# Nanobody mutations at an acylphosphatase interface

Target, acylphosphatase: MNTYKLIVTGRVQKVGYRRFVIEMAETLGYRGYVKNTTDGNVEVVINASYEEDLEFFISKLYDGSMFSHVEDVTCQKIDSCIFRSFEKRS

Starting nanobody, numbered sequentially along the chain: ELQLVESGGGLVQAGGSLTVSCAASGRSISNDFLGWSRQAPGKERELVAGIGVLGRTIYADSVKGRFTISRDNAKNTLYLQMNSLKPEDTAMYYCAALVWRPISTTIYRFPRYWGQGTQVTVSG

Co-folded model of the target and the binder:
């Protein structure tokens, strides 16, 4: 089980994007959190065991909410932290 | 650069089958994560199937057991076999490639490329 920090860039704040991420993660059973960053991006941290699960999740992030537009997603594997749910963090 | 062109959409009766294809050009897709998304009018896009470089597949629950994603690296082509089609499968189907690119030793970008789509219509 690995932990990944994703930074989602684009028109992703104030467009329902964090709600989209929460609903998608809960439906698919991903655990972690989502929050807005002060520089206008969205941070998503998730647990994944397989690279394909991470890639599938990132593909879903690009689909986005109705009024969002994702320009880029960066990914960093970070020290393991196991989450029990998917949360919104401010 | 990478271009993706879907084909094989059409009208099919409920319970029927259809294969859609995605031809890639400009470069090889053999090292990409590939996927199919669909979008019906007034609905959000739904990623329904993905396939990794090593062939591991992932499906949305709504299509699991009915749809099969596959890739042919020699033909630079992605397929979606759709069986037991239902009217709710009616949508524009888009193929996509998620390309892995290192930025540093610990940070990666995942730019996504996709095509213009092919329409699948399932009548009851």
């Amino acid at each position: 089980m690995n932990t990944y920090k994703l930074i989602v860039t684009g028109r992703v704040q104030k467009v329902g994007y964090r709600r989209f991420v929460i609903e998608m993660a809960e439906t698919l059973g991903y655990r972690g959190y989502v929050k807005n960053t002060t520089d206008g991006n969205v941070e998503v941290v998730i647990n994944a065991s397989y690279e394909e699960d991470l890639e599938f999740f990132i593909s879903k992030l690009y689909d986005g909410s109705m009024f969002s537009h994702v320009e880029d997603v960066t990914c960093q594997k970070i020290d393991s932290c196991i989450f029990r749910s998917f949360e919104k963090r401010s | 650069e990478l271009q993706l062109v879907e084909s094989g959409g059409g009208l099919v009766q409920a319970g029927g089958s259809l294969t859609v294809s995605c031809a890639a050009s400009g470069r090889s897709i053999s090292n990409d994560f590939l996927g199919w998304s669909r979008q019906a009018p007034g609905k959000e896009r739904e990623l329904v199937a993905g396939i990794g470089v090593l062939g591991r597949t992932i499906y949305a629950d709504s299509v699991k057991g009915r749809f099969t994603i596959s890739r042919d690296n020699a033909k630079n082509t992605l397929y979606l076999q759709m069986n037991s089609l239902k009217p709710e499968d009616t949508a524009m189907y888009y193929c996509a490639a998620l390309v892995w690119r290192p930025i540093s030793t610990t940070i990666y970008r995942f730019p996504r490329y996709w095509g213009q789509g092919t329409q699948v219509t399932v009548s009851g």

All structures and outcomes described here were predicted by a model, and none was measured in an experiment.

Mutant 1. T106→N changed a CDR3 threonine that only grazed target C75, Q76 and K77. Predicted binding was about the same as for the starting design, which remained the reference. Asparagine made equally faint contact, and binder R112 lost its hydrogen bond to the backbone of target Y62. Exchanging small polar side chains probably mattered little at so loose a contact.

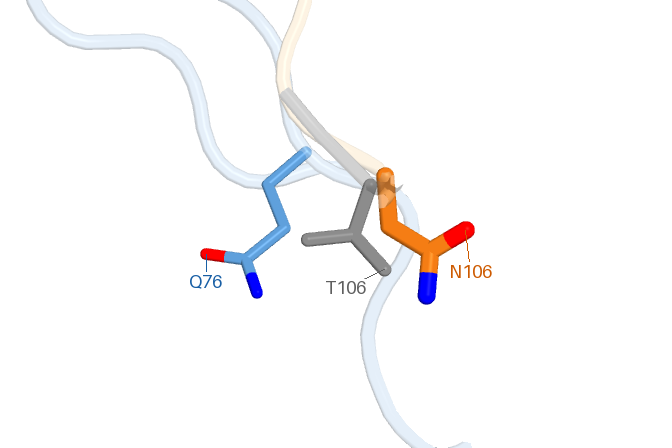
Binder T106→N beside target Q76, with the old side chain in gray, the new one in orange and the target in blue. Each close-up shows one of several predicted models, with close polar atoms joined by dashes; the text follows the consensus of the predictions, so the two can differ.

Mutant 2. I58→N replaced a CDR2 isoleucine that lay against E52 and F56 on a target helix. The mutant was predicted to bind about as tightly as the reference and was set aside. Asparagine still touched F56 but no longer E52. Elsewhere, the backbone of binder L54 gained a hydrogen bond to target E52, while binder R112 lost its bond to the backbone of target Y62. These changes may have offset one another.

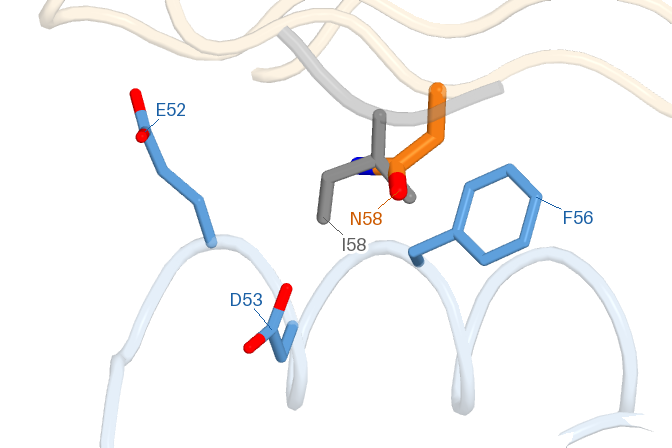
Binder I58→N with target E52, D53 and F56.

Mutant 3. F110→Y added a hydroxyl to a CDR3 ring that rested on target I58 and C75, at a position whose backbone hydrogen-bonded to target Y62 and V73. Predicted binding was stronger, and the mutant became the reference. Tyrosine preserved those contacts and also reached target E55, although binder S37 lost its hydrogen bond to target D63. The longer side chain may have helped by covering more of the helix.

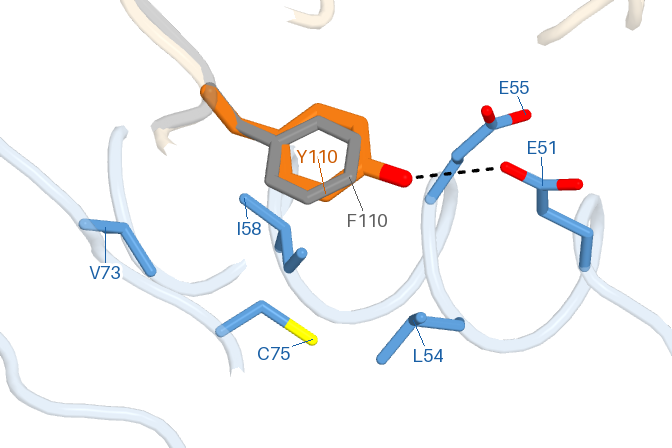
Binder F110→Y with target E51, L54, E55, I58, V73 and C75.

Mutant 4. I58→Y put an aromatic residue in place of the CDR2 isoleucine that touched target E52 and F56. This mutant was predicted to bind more tightly and became the reference, now carrying Y58 and Y110. Tyrosine retained the packing and formed hydrogen bonds to the target backbone at E52 and D53 and to the D53 side chain. The backbones of binder V53 and L54 also bonded to target E52, and L54 settled against it, while binder R112 lost its salt bridge to target D63. A closer fit of CDR2 around this acidic patch was a plausible reason for the gain.

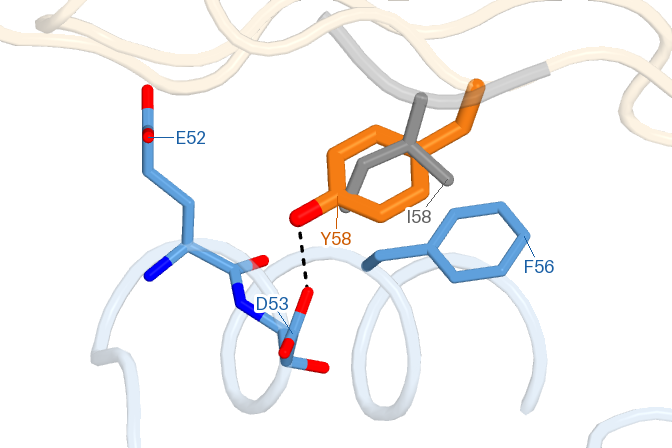
Binder I58→Y with target E52, D53 and F56.

Mutant 5. R112→M exchanged a CDR3 arginine that hydrogen-bonded to target S59 and lay against both S59 and Y62. The result was stronger predicted binding, so M112 was carried forward. Methionine touched the same residues without the bond to S59. Binder R109 gained contact with target D72, and binder L98 lost contact with target Y62. Since the arginine no longer had a salt bridge, methionine probably supplied similar packing without the cost of partly burying a charge.

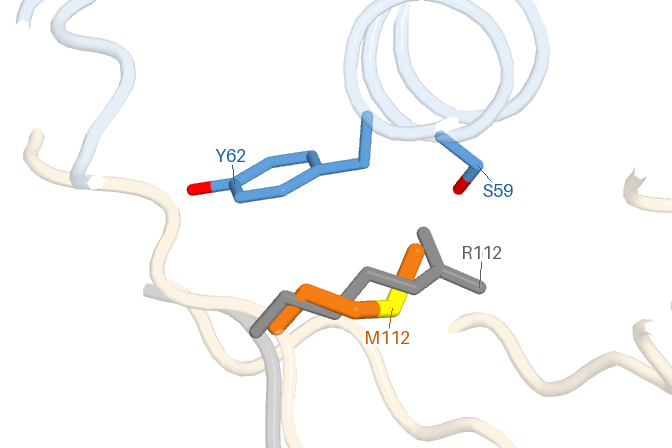
Binder R112→M beside target S59 and Y62.

Mutant 6. Y110→F removed the hydroxyl from the CDR3 tyrosine, which in this reference contacted target I58 and C75 and bonded through its backbone to target Y62 and V73. Predicted binding hardly moved, and Y110 stayed. Phenylalanine reproduced all of these interactions. The advantage of tyrosine in mutant 3 therefore seemed to depend on its surroundings: here, neither ring packed against target E55.

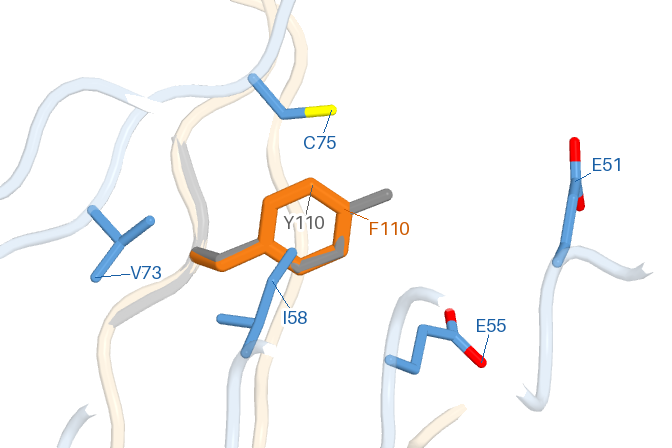
Binder Y110→F with target E51, E55, I58, V73 and C75.

Mutant 7. L98→M altered a CDR3 leucine that sat against E55 and I58 of the target helix. The mutant matched the reference in predicted binding and was not adopted. Methionine held the same contacts, and binder W100 gained a hydrogen bond to target E51. A flexible, nonpolar side chain of similar size apparently fitted the space as well as leucine did.

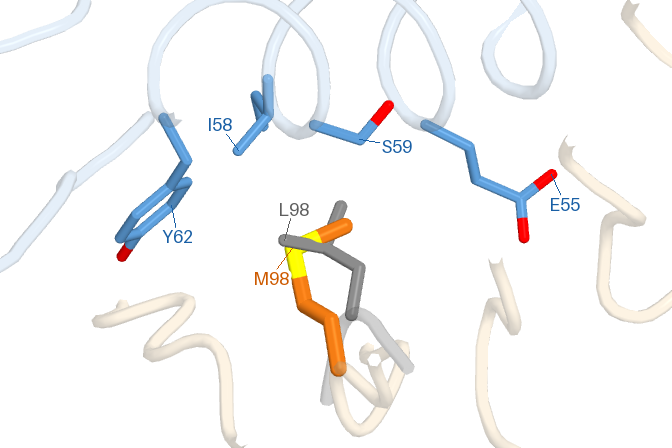
Binder L98→M with target E55, I58, S59 and Y62.

Mutant 8. L98→Y replaced the same leucine, in contact with target E55 and I58, with an aromatic residue. Predicted binding was far weaker, and the reference kept L98. Tyrosine lost the leucine's contacts and instead lay against target S59, hydrogen-bonding to its side chain and backbone. The rigid ring was probably too bulky for the space that leucine and methionine had occupied. New hydrogen bonds need not make up for a poor fit.

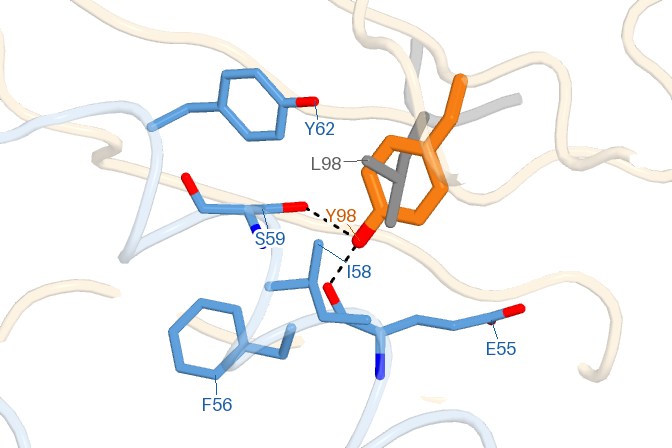
Binder L98→Y with target E55, F56, I58, S59 and Y62.

Mutant 9. Y108→A removed the ring from a CDR3 residue whose backbone paired with that of C75 in a target strand. There was little change in predicted binding, and Y108 was retained. Alanine made the same backbone hydrogen bond. Because this pairing used only main-chain atoms, the ring was probably contributing little to the interface.

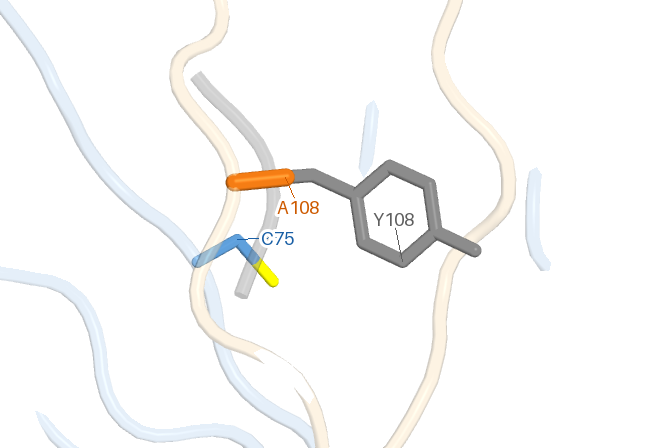
Binder Y108→A beside target C75.

Mutant 10. L98→V shortened the CDR3 side chain that met target E55 and I58. This mutant was predicted to bind about as well as the reference, which stayed in place. Valine gave up those contacts and only brushed target S59. Taken with the methionine and tyrosine mutants, this suggested that avoiding excess bulk at binder position 98 mattered more than filling the space completely.

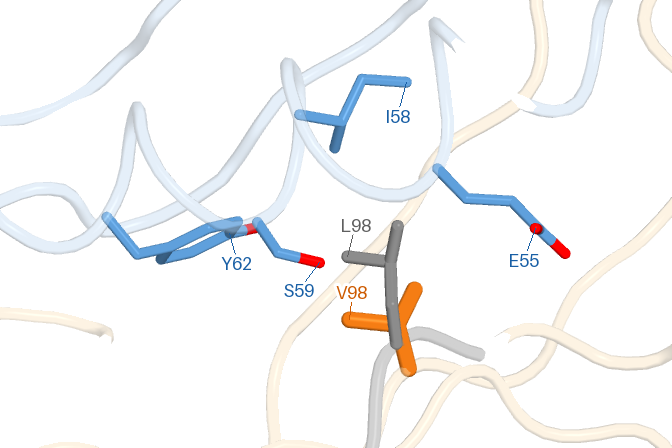
Binder L98→V with target E55, I58, S59 and Y62.

Mutant 11. L54→V trimmed a CDR2 leucine that leaned on target E52 and hydrogen-bonded to it through the backbone. Predicted binding stayed level, so the mutation was not carried forward. Valine lost the packing but preserved the hydrogen bond, which suggested that the main chain made the more useful contact here.

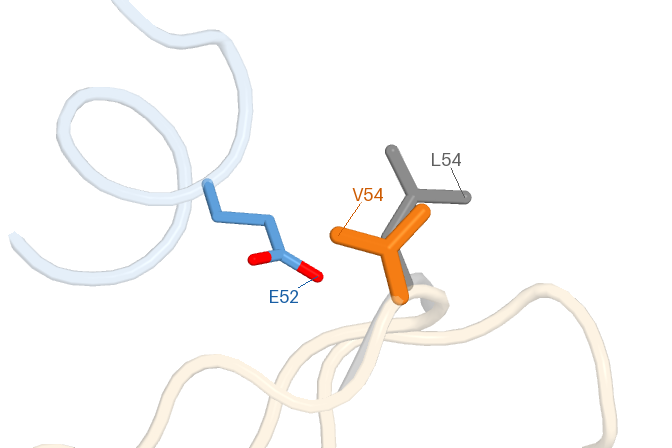
Binder L54→V beside target E52.

Mutant 12. Y58→F took the hydroxyl from the CDR2 tyrosine, which touched target F56 and hydrogen-bonded to the target's D53 side chain and its backbone at E52 and D53. Predicted binding was essentially unchanged, and Y58 remained. Phenylalanine made none of those bonds but lay against E52 and F56. The gain in mutant 4 thus probably owed more to the aromatic ring than to the hydroxyl, in keeping with the lack of gain from asparagine.

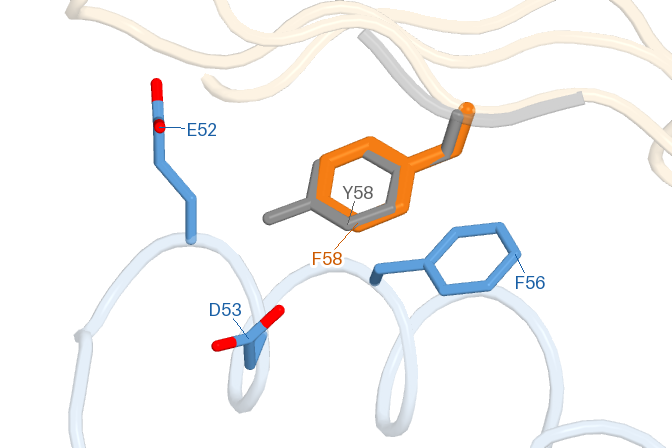
Binder Y58→F with target E52, D53 and F56.

Mutant 13. V53→A reduced a CDR2 residue whose backbone hydrogen-bonded to target E52. The mutant was predicted to bind with similar strength and did not replace the reference. The bond persisted with alanine. As at binder position 54, the placement of the main chain appeared to count for more than the size of the side chain.

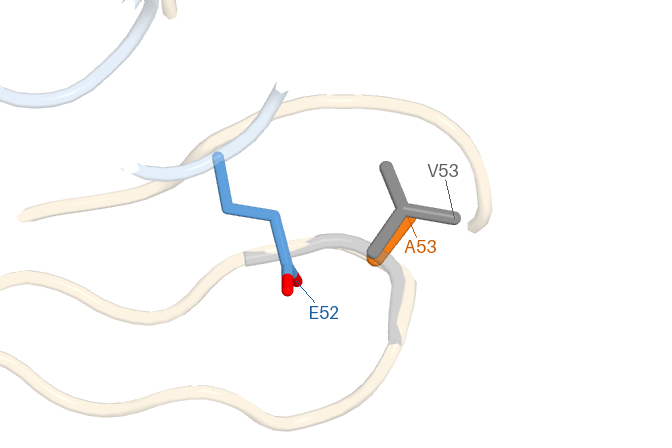
Binder V53→A beside target E52.

Mutant 14. P111→T replaced a CDR3 proline that made only glancing contact with target Y62 and D72. The mutant was predicted to bind more tightly and took over as the reference. Threonine itself merely skimmed target Y62, E71 and D72, while the salt bridge from binder R56 shifted from target D53 to E52. These contacts did not clearly explain the gain. Removing the proline's constraint may have let the neighboring backbone settle more comfortably against the target.

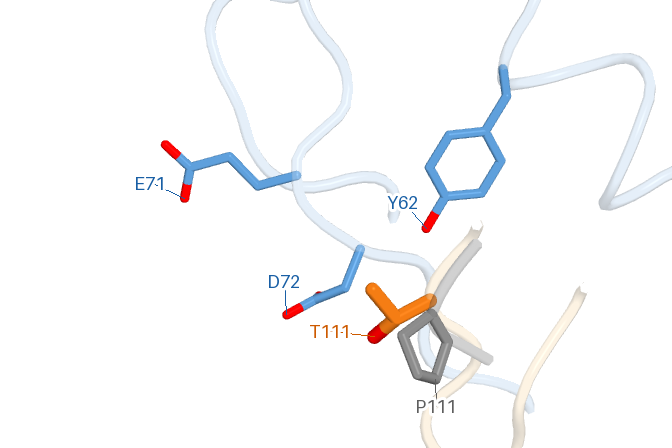
Binder P111→T with target Y62, E71 and D72.

Mutant 15. Y58→F was made in the reference carrying T111, where the tyrosine lay against target E52, D53 and F56 and hydrogen-bonded to E52 and D53. Predicted binding was again about the same, and tyrosine was kept. Phenylalanine touched E52 and F56 without the hydrogen bonds. Binder R56 left target E52 to form a salt bridge with D53, and binder Y110 lost contact with target E55. The ring again seemed sufficient, and the choice of acidic partner for R56 looked unlikely to account for mutant 14.

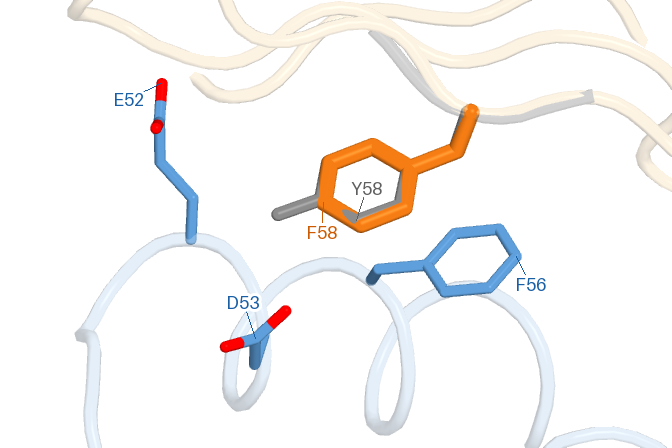
Binder Y58→F beside target E52, D53 and F56.

Mutant 16. G55→R added a long, positively charged side chain to a CDR2 residue whose backbone bonded to target E52. The mutation left predicted binding much as it was and was not kept. Arginine maintained the backbone bond but formed no salt bridge of its own, while the bridge from binder R56 moved from target E52 to D53. Simply adding positive charge near the acidic patch appeared to offer no benefit.

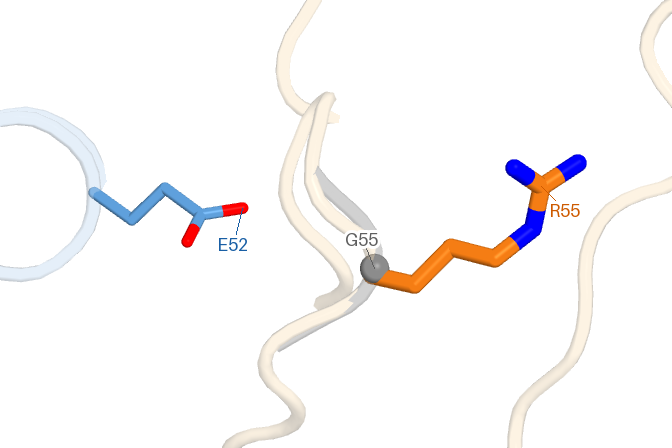
Binder G55→R beside target E52.

Mutant 17. R109→L substituted a nonpolar residue for a CDR3 arginine that rested on target D72. Predicted binding was comparable to that of the reference, which retained R109. Leucine also rested on D72, and binder T111 gained a hydrogen bond to that aspartate. The arginine had no salt bridge in this reference, which may explain why its charge was dispensable.

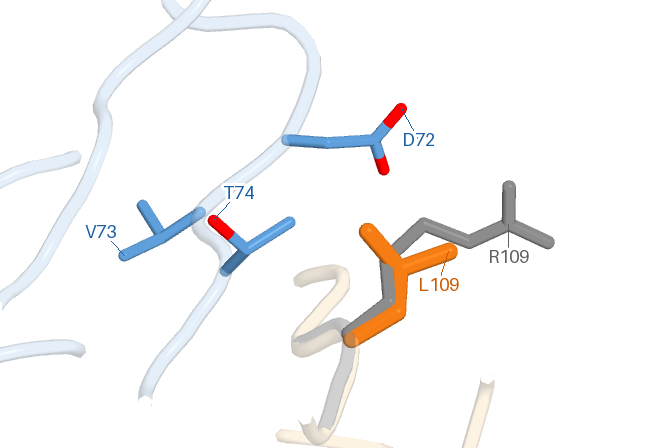
Binder R109→L with target D72, V73 and T74.

The best design overall was mutant 14, which combined I58→Y, F110→Y, P111→T and R112→M. Its predicted binding was far stronger than that of the starting nanobody, and its interface was modelled with confidence.

Final nanobody: ELQLVESGGGLVQAGGSLTVSCAASGRSISNDFLGWSRQAPGKERELVAGIGVLGRTYYADSVKGRFTISRDNAKNTLYLQMNSLKPEDTAMYYCAALVWRPISTTIYRYTMYWGQGTQVTVSG

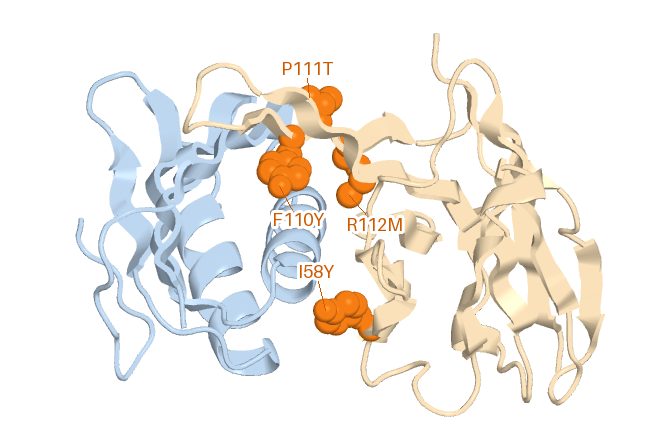
The whole final complex, with the target in pale blue, the binder in pale orange and the side chains that differ from the start as orange spheres.

Overall, the predictions favored a binder that covered the target helix from E52 to D63 and paired with the target strand at V73 and C75. At the acidic start of that helix, they favored an aromatic ring at binder position 58, either tyrosine or phenylalanine, against target E52 and F56. The backbone of binder residues 53 to 56 held target E52, with binder R56 supplying a salt bridge. Smaller side chains at 53 and 54 were tolerated, and extra charge at 55 added nothing evident. Binder F33 and L47 also lay along the helix, but were never varied.

In CDR3, the backbones of binder residues 108 and 110 carried the strand pairing, which needed neither a ring at 108 nor a charge at 109. The favored designs placed an aromatic ring at 110 against target I58 and C75, with tyrosine at least as good as phenylalanine. They had threonine rather than proline at 111, and methionine rather than an unpaired arginine at 112, against target S59 and Y62. Binder position 98 suited a modest nonpolar side chain such as leucine, methionine or valine. The clearest thing to avoid was tyrosine there, and by inference other bulky rings, because predicted binding fell sharply despite the added hydrogen bonds.